# A minibinder on the surface of bacterial DsbA

The binder covers a patch of the bacterial oxidoreductase DsbA where a helix bearing exposed leucine and isoleucine side chains lies beside loops that offer backbone groups for hydrogen bonding.

Target sequence: MITTATGELSLPVSDRDHIRGPKNAPVTLVEYSDYECPYCGRAHFIVKELQQLTGDLMRFVYRHFPLTSVHPHAEQAAEAAEAAGAQGKFWEMHNHLLEHQQALDRKHLIEYAANLGLDVPRFSHELAEHAHVARIREDLLSGIQSGVNGTPTFFINGVRHDGSYDLRSLLAAIQNAAES

Starting binder, 71 residues: EKFGFKYNSPGFVADLALEYFVKGGFTREEFKKVLKVVKKKSPEIRKEIFKKFKAENPEDYKIFLEIYKEV

The two are predicted to dock like this:
């Protein structure tokens, strides 16, 4: 029997999400991702190129999917992104984490916060108290419910992209979704 | 070469979610939502999930089964 299980996003994009790009873009690209995953690090540069090529056609949404069983710093890095986001610097920290994936221990995360001009005592306190873990685990749960089975996983206008994640494949899928 | 970290076993997601549940990250109700996803898998896939879970998480298998029966 062929299952009809959909690869559709179970948690709609909303104001709770970290969104970059035009609010009214016809295409929403959602990524479930892990800051310590090397494939997510490579995807980061593909997404940056997609943003340049698509301009106003696309907005980008990042959701946490930390693979804590295999990536010991993944949840802590996600906490750092959220703590930076609480001070208005989510995307700056996000970019830095993906570009320095070999240096995600607590000492480096605090150093990154200082370099971004954050309130370091607040940042450090939020990491120590795990202030943002509930939010990160909400993203994880939504990914599980949406059928995420690896990182990175992309959804284009709520539909899981099951093809290759290379630039050509993602760009074609985004352009096709824009025409719909 | 295809991008991405892929789960080789359908049980990996359940293991990850149980880890969060036992560490207090998921509530019992949130873990039930994961188990509803497991319940939608084919019988063959569910059998593999339970087998892997029992083998890799023997201490938590009883709790897993108790919660699974609730969904």
């Amino acid at each position: 029997m062929i299952t009809t299980a959909t690869g559709e996003l179970s948690l709609p994009v909303s104001d709770r999400d970290h969104i970059r790009g035009p609010k009214n873009a016809p295409v929403t690209l959602v990524e479930y991702s892990d800051y310590e995953c090397p494939y997510c690090g490579r995807a980061h540069f593909i997404v940056k190129e997609l943003q340049q090529l698509t301009g106003d056609l696309m907005r980008f949404v990042y959701r946490h999917f930390p693979l804590t069983s295999v990536h010991p710093h993944a949840e802590q890095a996600a906490e750092a992104a959220e703590a930076a986001g609480a001070q208005g610097k989510f995307w700056e920290m996000h970019n830095h984490l993906l570009e320095h994936q070999q240096a995600l221990d607590r000492k480096h995360l605090i150093e990154y916060a200082a370099n971004l001009g954050l309130d370091v005592p607040r940042f450090s306190h939020e990491l120590a108290e795990h202030a943002h873990v509930a939010r990160i685990r909400e993203d994880l749960l939504s990914g599980i419910q949406s059928g995420v089975n690896g990182t990175p996983t992309f959804f284009i206008n709520g539909v899981r992209h099951d093809g290759s994640y290379d630039l050509r494949s993602l760009l074609a899928a985004i352009q096709n979704a824009a025409e719909s | 070469e295809k991008f991405g970290f892929k789960y080789n076993s359908p049980g990996f997601v359940a293991d990850l979610a149980l880890e969060y549940f036992v560490k207090g990250g998921f509530t019992r109700e949130e873990f039930k939502k994961v188990l509803k996803v497991v319940k939608k898998k084919s019988p063959e896939i569910r059998k593999e999930i339970f087998k892997k879970f029992k083998a890799e998480n023997p201490e938590d298998y009883k709790i897993f089964l108790e919660i699974y029966k609730e969904v």

The binder lays its N-terminal loop along the target's loops and sets its first two helices against the target helix. All structures and outcomes here are computed predictions, and none has been measured. Each variant is built on the running best and replaces it only by coming out ahead.

## Helix 1 and its flanking loops

G24T replaces a helix 1 glycine that just grazes target Arg137. The variant scores below the starting design. It has no reliably predicted placement, and so faint a contact does not explain why.

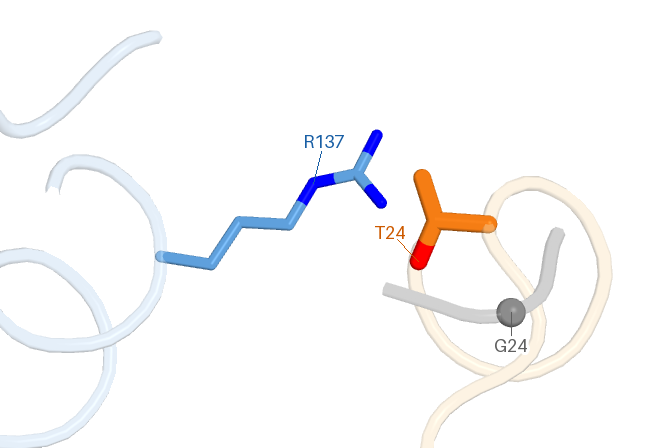
G24T overlaid on the earlier pose near target Arg137, with the old residue gray, the new one orange and the target blue. The close-ups each come from a single predicted structure, whose polar contacts are dashed; only those that persist from model to model count as bonds in the text.

F5Y+Y7E+F26D changes three loop aromatics: Phe5 rests on target Tyr39, Leu67 and Val70, Tyr7 on Leu67, and Phe26 on Leu140 and Leu141. Predicted binding is weaker, and the placement is uncertain. Carboxylates probably suit these leucines poorly, though no swap is tested alone.

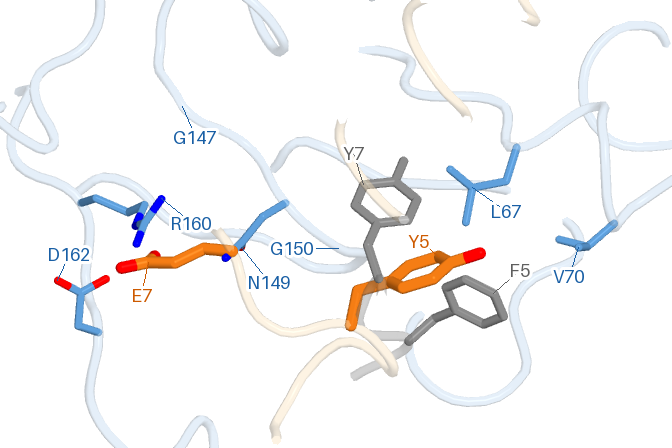
F5Y and Y7E overlaid on the earlier pose, near target Leu67, Val70 and Asn149.

Y20F removes the hydroxyl from a helix 1 tyrosine that lies against target Thr68, Arg137 and Leu140 and hydrogen-bonds to Glu75 and the Pro66 backbone. It comes out behind in the prediction, without a dependable pose. The starting interface may rely on those bonds to locate the helix.

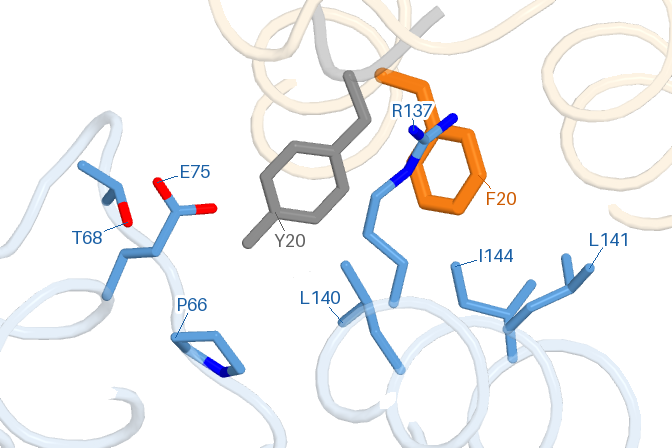
Y20F among target Pro66, Thr68, Glu75, Arg137 and Leu140.

K2V+L16N+G24T alters Lys2, which brushes target Tyr39 and Asp162; Leu16, which sits on target Leu140; and Gly24, beside target Arg137. The combination is expected to enhance affinity and becomes the running best. Asn16 hydrogen-bonds to the target backbone at Pro66, Thr68 and Ser69, Val2 lies along target Tyr165, and Thr24 meets target Val133. An amide pinning helix 1 to exposed backbone is a plausible reason, but the credit belongs to the set, including a swap that lost alone.

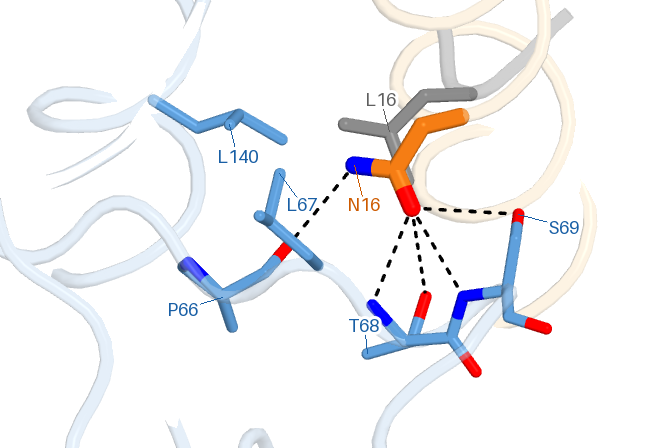
L16N beside target Pro66, Leu67, Thr68 and Ser69.

Y20F returns on this background, where the tyrosine still bonds to target Glu75 but no longer to Pro66. The prediction is essentially unchanged, so Tyr20 stays. Phenylalanine fills the same site and adds target Pro66 and Ile136, perhaps offsetting the lost bond.

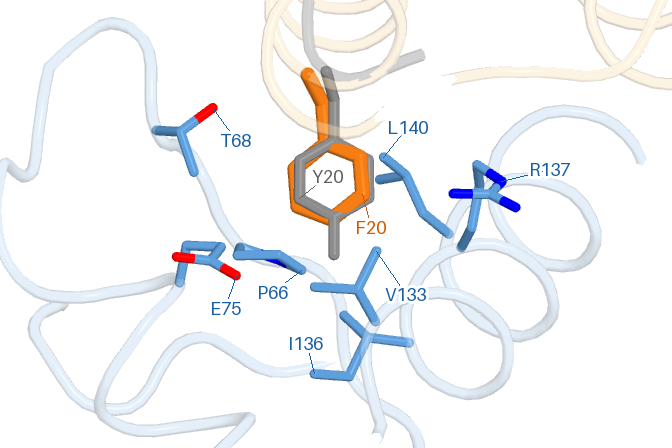
Y20F with target Pro66, Glu75, Ile136 and Leu140.

V13T puts a hydroxyl in place of a methyl where helix 1 touches target Phe65, Ile144 and Asn149. This variant scores far below the running best and finds no trustworthy placement. Burying a hydroxyl may be costly if it finds no partner.

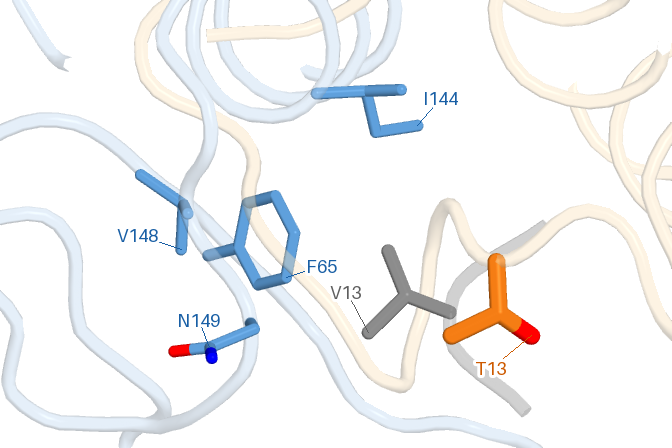
V13T overlaid on the earlier pose, near target Phe65, Ile144 and Asn149.

## Helix 2 and the surrounding scaffold

E1R+E30K+V34K changes Glu1, against target Ser164, and two helix 2 residues on target Leu141: Val34 and Glu30, the latter also salt-bridged to target Arg137. Predicted binding is much weaker, with no clear pose. Lysines facing an arginine and a leucine are likely liabilities, although their effects cannot be separated.

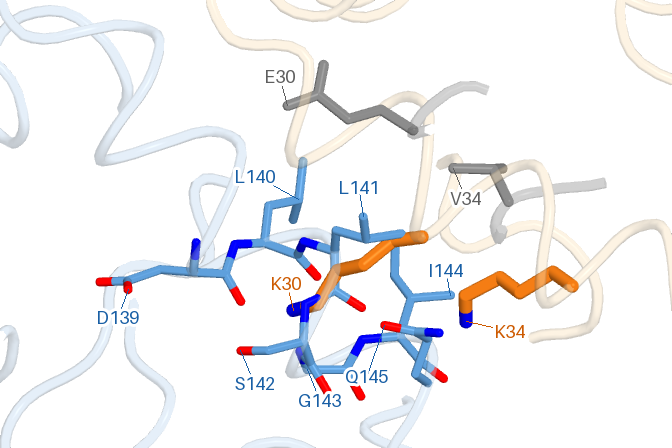
E30K and V34K overlaid on the earlier pose, near target Leu141, Ile144 and Gln145.

V37A trims a helix 2 valine resting on target Ile144. The swap is expected to reduce affinity. The pose becomes uncertain, perhaps because alanine is too short to cover the isoleucine.

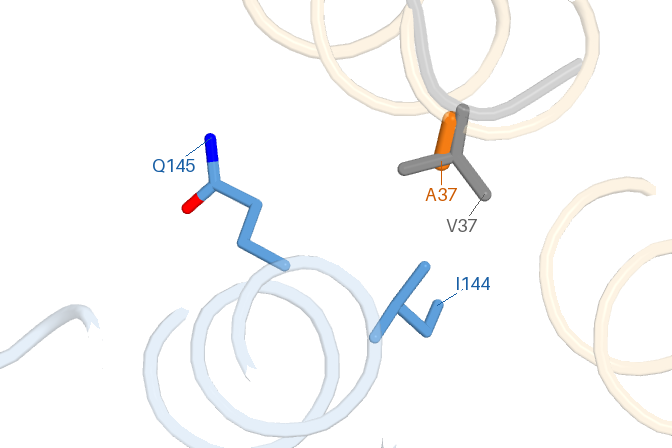
V37A opposite target Ile144 and Gln145.

T27K changes a residue in the loop before helix 2 that has no lasting target contact. It comes out far ahead in the prediction and is kept. Lys27 only skims target Arg137, but binder Phe21 now reaches Leu140 and binder Thr24 hydrogen-bonds to Arg137, while binder Phe5 loses its backbone bond to Thr151. The effect may be indirect, through the seating of helix 1; the lysine's own contact does not account for it.

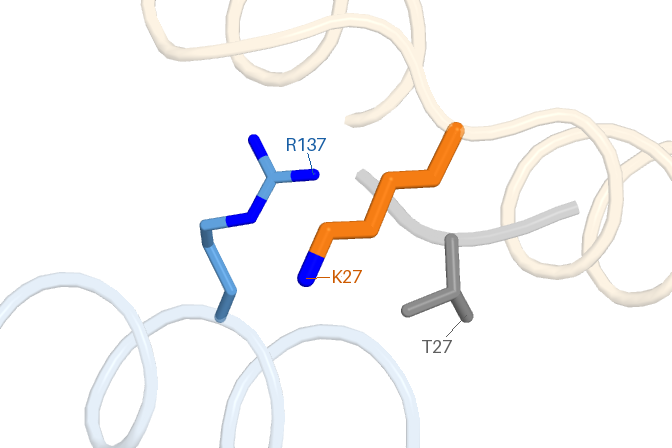
T27K near target Arg137.

F64L shrinks a helix 4 side chain that makes no persistent contact with the target. The variant scores above the running best and replaces it. Leu64 also stays off the target, so the contacts offer no explanation.

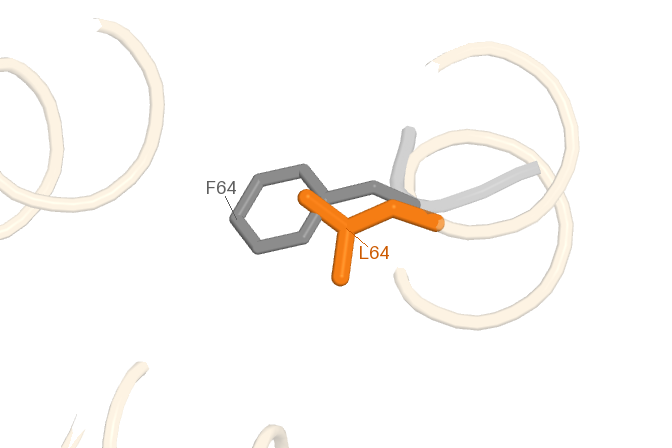
F64L, with no target residue close enough to draw.

## The face of helix 1 and its neighbors

Y20S removes the ring lying among target Thr68, Ile136, Arg137 and Leu140, with its hydroxyl bonded to Glu75. Predicted binding is far weaker, and no placement is convincing. Since phenylalanine was tolerated on a recent background, the ring seems to matter more than the hydroxyl.

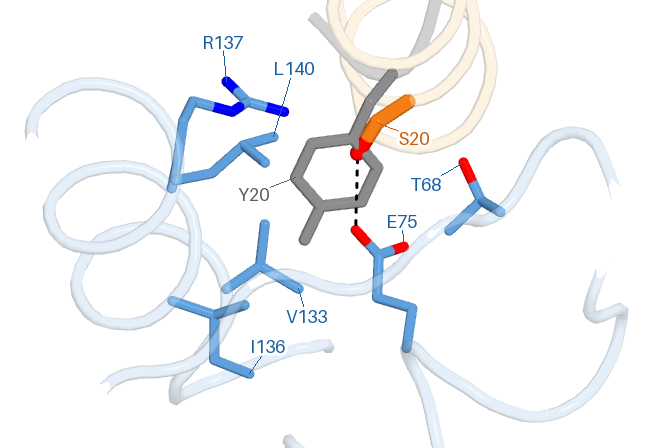
Y20S among target Thr68, Glu75, Ile136 and Leu140.

D15F+Y20F+K33G changes that same tyrosine along with Asp15, which has no regular target contact, and Lys33, which leans on target Leu141 and Gln145. The trio comes out ahead in the prediction and is carried forward. Phe20 keeps the tyrosine's neighbors and adds target Pro66 and Val133, while Phe15 and Gly33 hardly reach the target. A snugger fit of the ring may contribute, but Y20F alone never brought a gain, so it cannot claim this one.

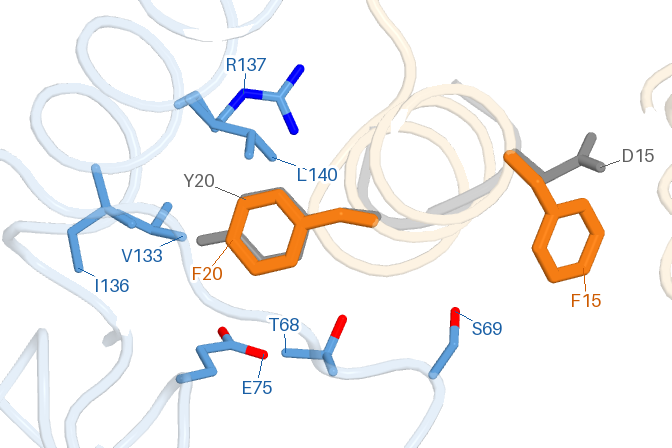
Y20F and D15F with target Ser69, Val133, Ile136 and Leu140.

Y7Q+F21Y+K23E involves three binder contacts. Tyr7 lies against target Tyr39, Leu67 and Val70 and bonds to His71; Phe21 covers target Arg137, Leu140 and Leu141; Lys23 pairs with target Glu75. The variant scores far below the running best. Gln7 lets go of the target and Glu23 loses the salt bridge, while Tyr21 stays engaged through backbone groups and packing. Like charges near Glu75 and the lost ring contacts are possible causes, neither isolated here.

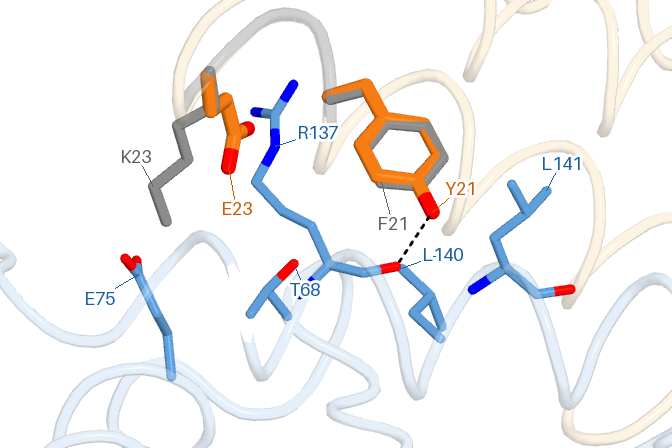
F21Y and K23E with target Glu75, Arg137, Leu140 and Leu141.

V13T is tried again, with the valine still against target Phe65, Ile144 and Asn149. This time the prediction is about level, and Val13 stays. Thr13 gives up Ile144 but hydrogen-bonds to the backbone of target Val148, which may pay for burying its hydroxyl on this background.

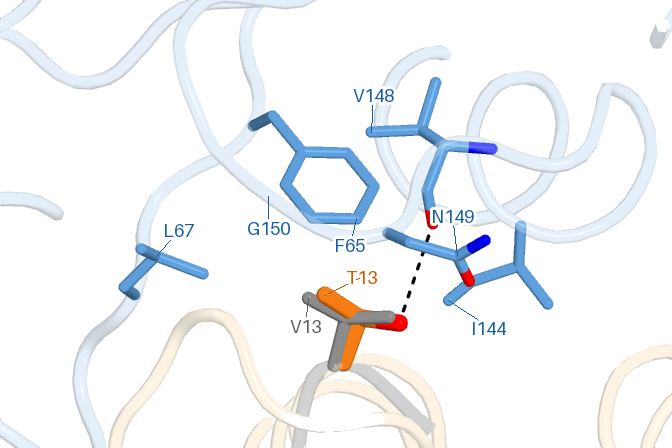
V13T beside target Phe65, Ile144, Val148 and Asn149.

## The edges of the interface

F26E+G33L+V34Y changes Phe26, glancing off target Arg137; Gly33, just within reach of target Leu141 and Gln145; and Val34, on target Ile144. It is expected to reduce affinity sharply. With no credible pose, the cause is a guess: larger side chains may crowd the helices apart, or glutamate may unsettle the loop.

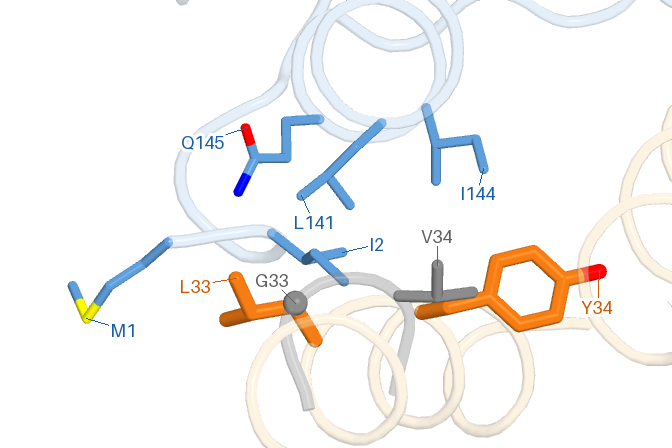
V34Y and G33L near target Leu141, Ile144 and Gln145.

Y7I replaces the loop tyrosine that touches target Tyr39, Leu67, Val70 and His71. Predicted binding holds about steady, and Tyr7 is retained. Ile7 merely brushes Val70, so the ring's contacts appear dispensable, which also makes Y7Q a less likely cause of the earlier drop.

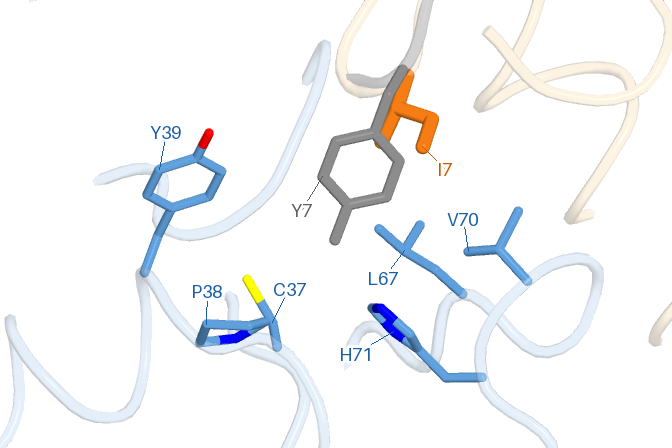
Y7I near target Tyr39, Leu67, Val70 and His71.

N8Y+A14L+A17L enlarges Asn8, which touches target Gly150 and bonds to the Thr151 backbone, and two helix 1 alanines: Ala14, grazing target Ile144, and Ala17, against target Leu140 and Ile144. The variant comes out far behind in the prediction. Both leucines reach Ile144 and Tyr8 meets target Leu67 and Asn149, but the binder shifts, its Tyr7 losing Val70 and the His71 bond, and its Phe12 leaving Leu67. The added bulk probably cannot fit the previous pose.

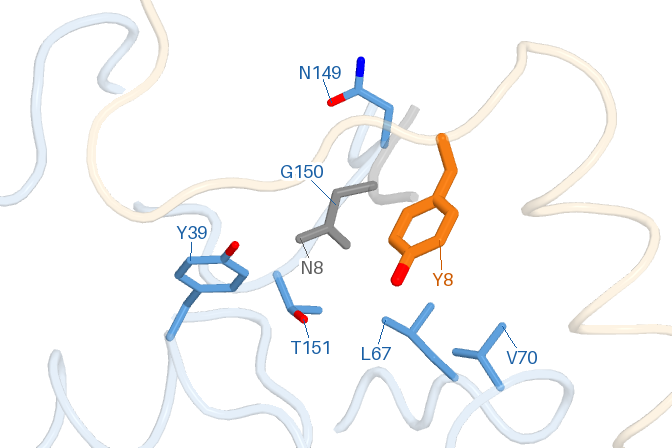
N8Y near target Leu67, Asn149, Gly150 and Thr151.

## The whole interface

The best design overall carries K2V+D15F+L16N+Y20F+G24T+T27K+K33G+F64L. It scores far above the start, with a confidently predicted interface.

Final sequence: EVFGFKYNSPGFVAFNALEFFVKTGFKREEFKGVLKVVKKKSPEIRKEIFKKFKAENPEDYKILLEIYKEV

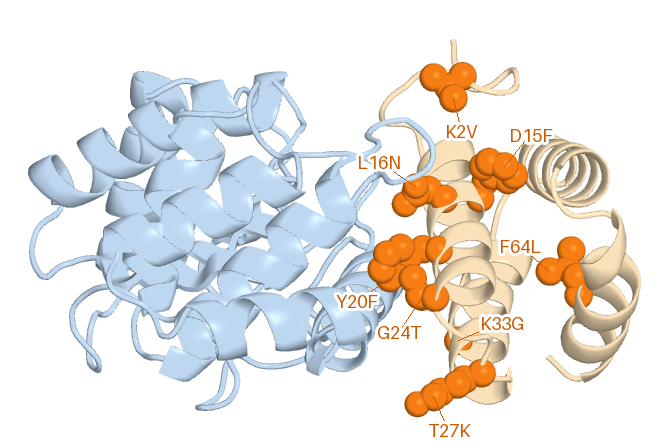
The final complex, with the target pale blue, the binder pale orange and side chains that differ from the start as orange spheres.

The predictions favor a binder anchored by helix 1. Position 20 wants an aromatic ring between target Pro66 and Leu140, with the need for a hydroxyl depending on the background. Binder Val13, Ala17, Phe21, Val34 and Val37 give nonpolar cover to target Leu140, Leu141 and Ile144. Around them, the best model has binder Asn8 and Asn16 bonding to loop backbone, and binder Lys23 and Glu30 pairing with target Glu75 and Arg137, though none of these four was tested alone. Binder Lys27 and Leu64 are favored despite little or no contact, while position 7 tolerates isoleucine.

The predictions disfavor shrinking positions 20 or 37, and accept threonine at 13 only in some contexts. Judging from combined swaps, they also disfavor reversing the paired charges, placing charge against the hydrophobic patches, and adding bulk where the helices already lie close to the target.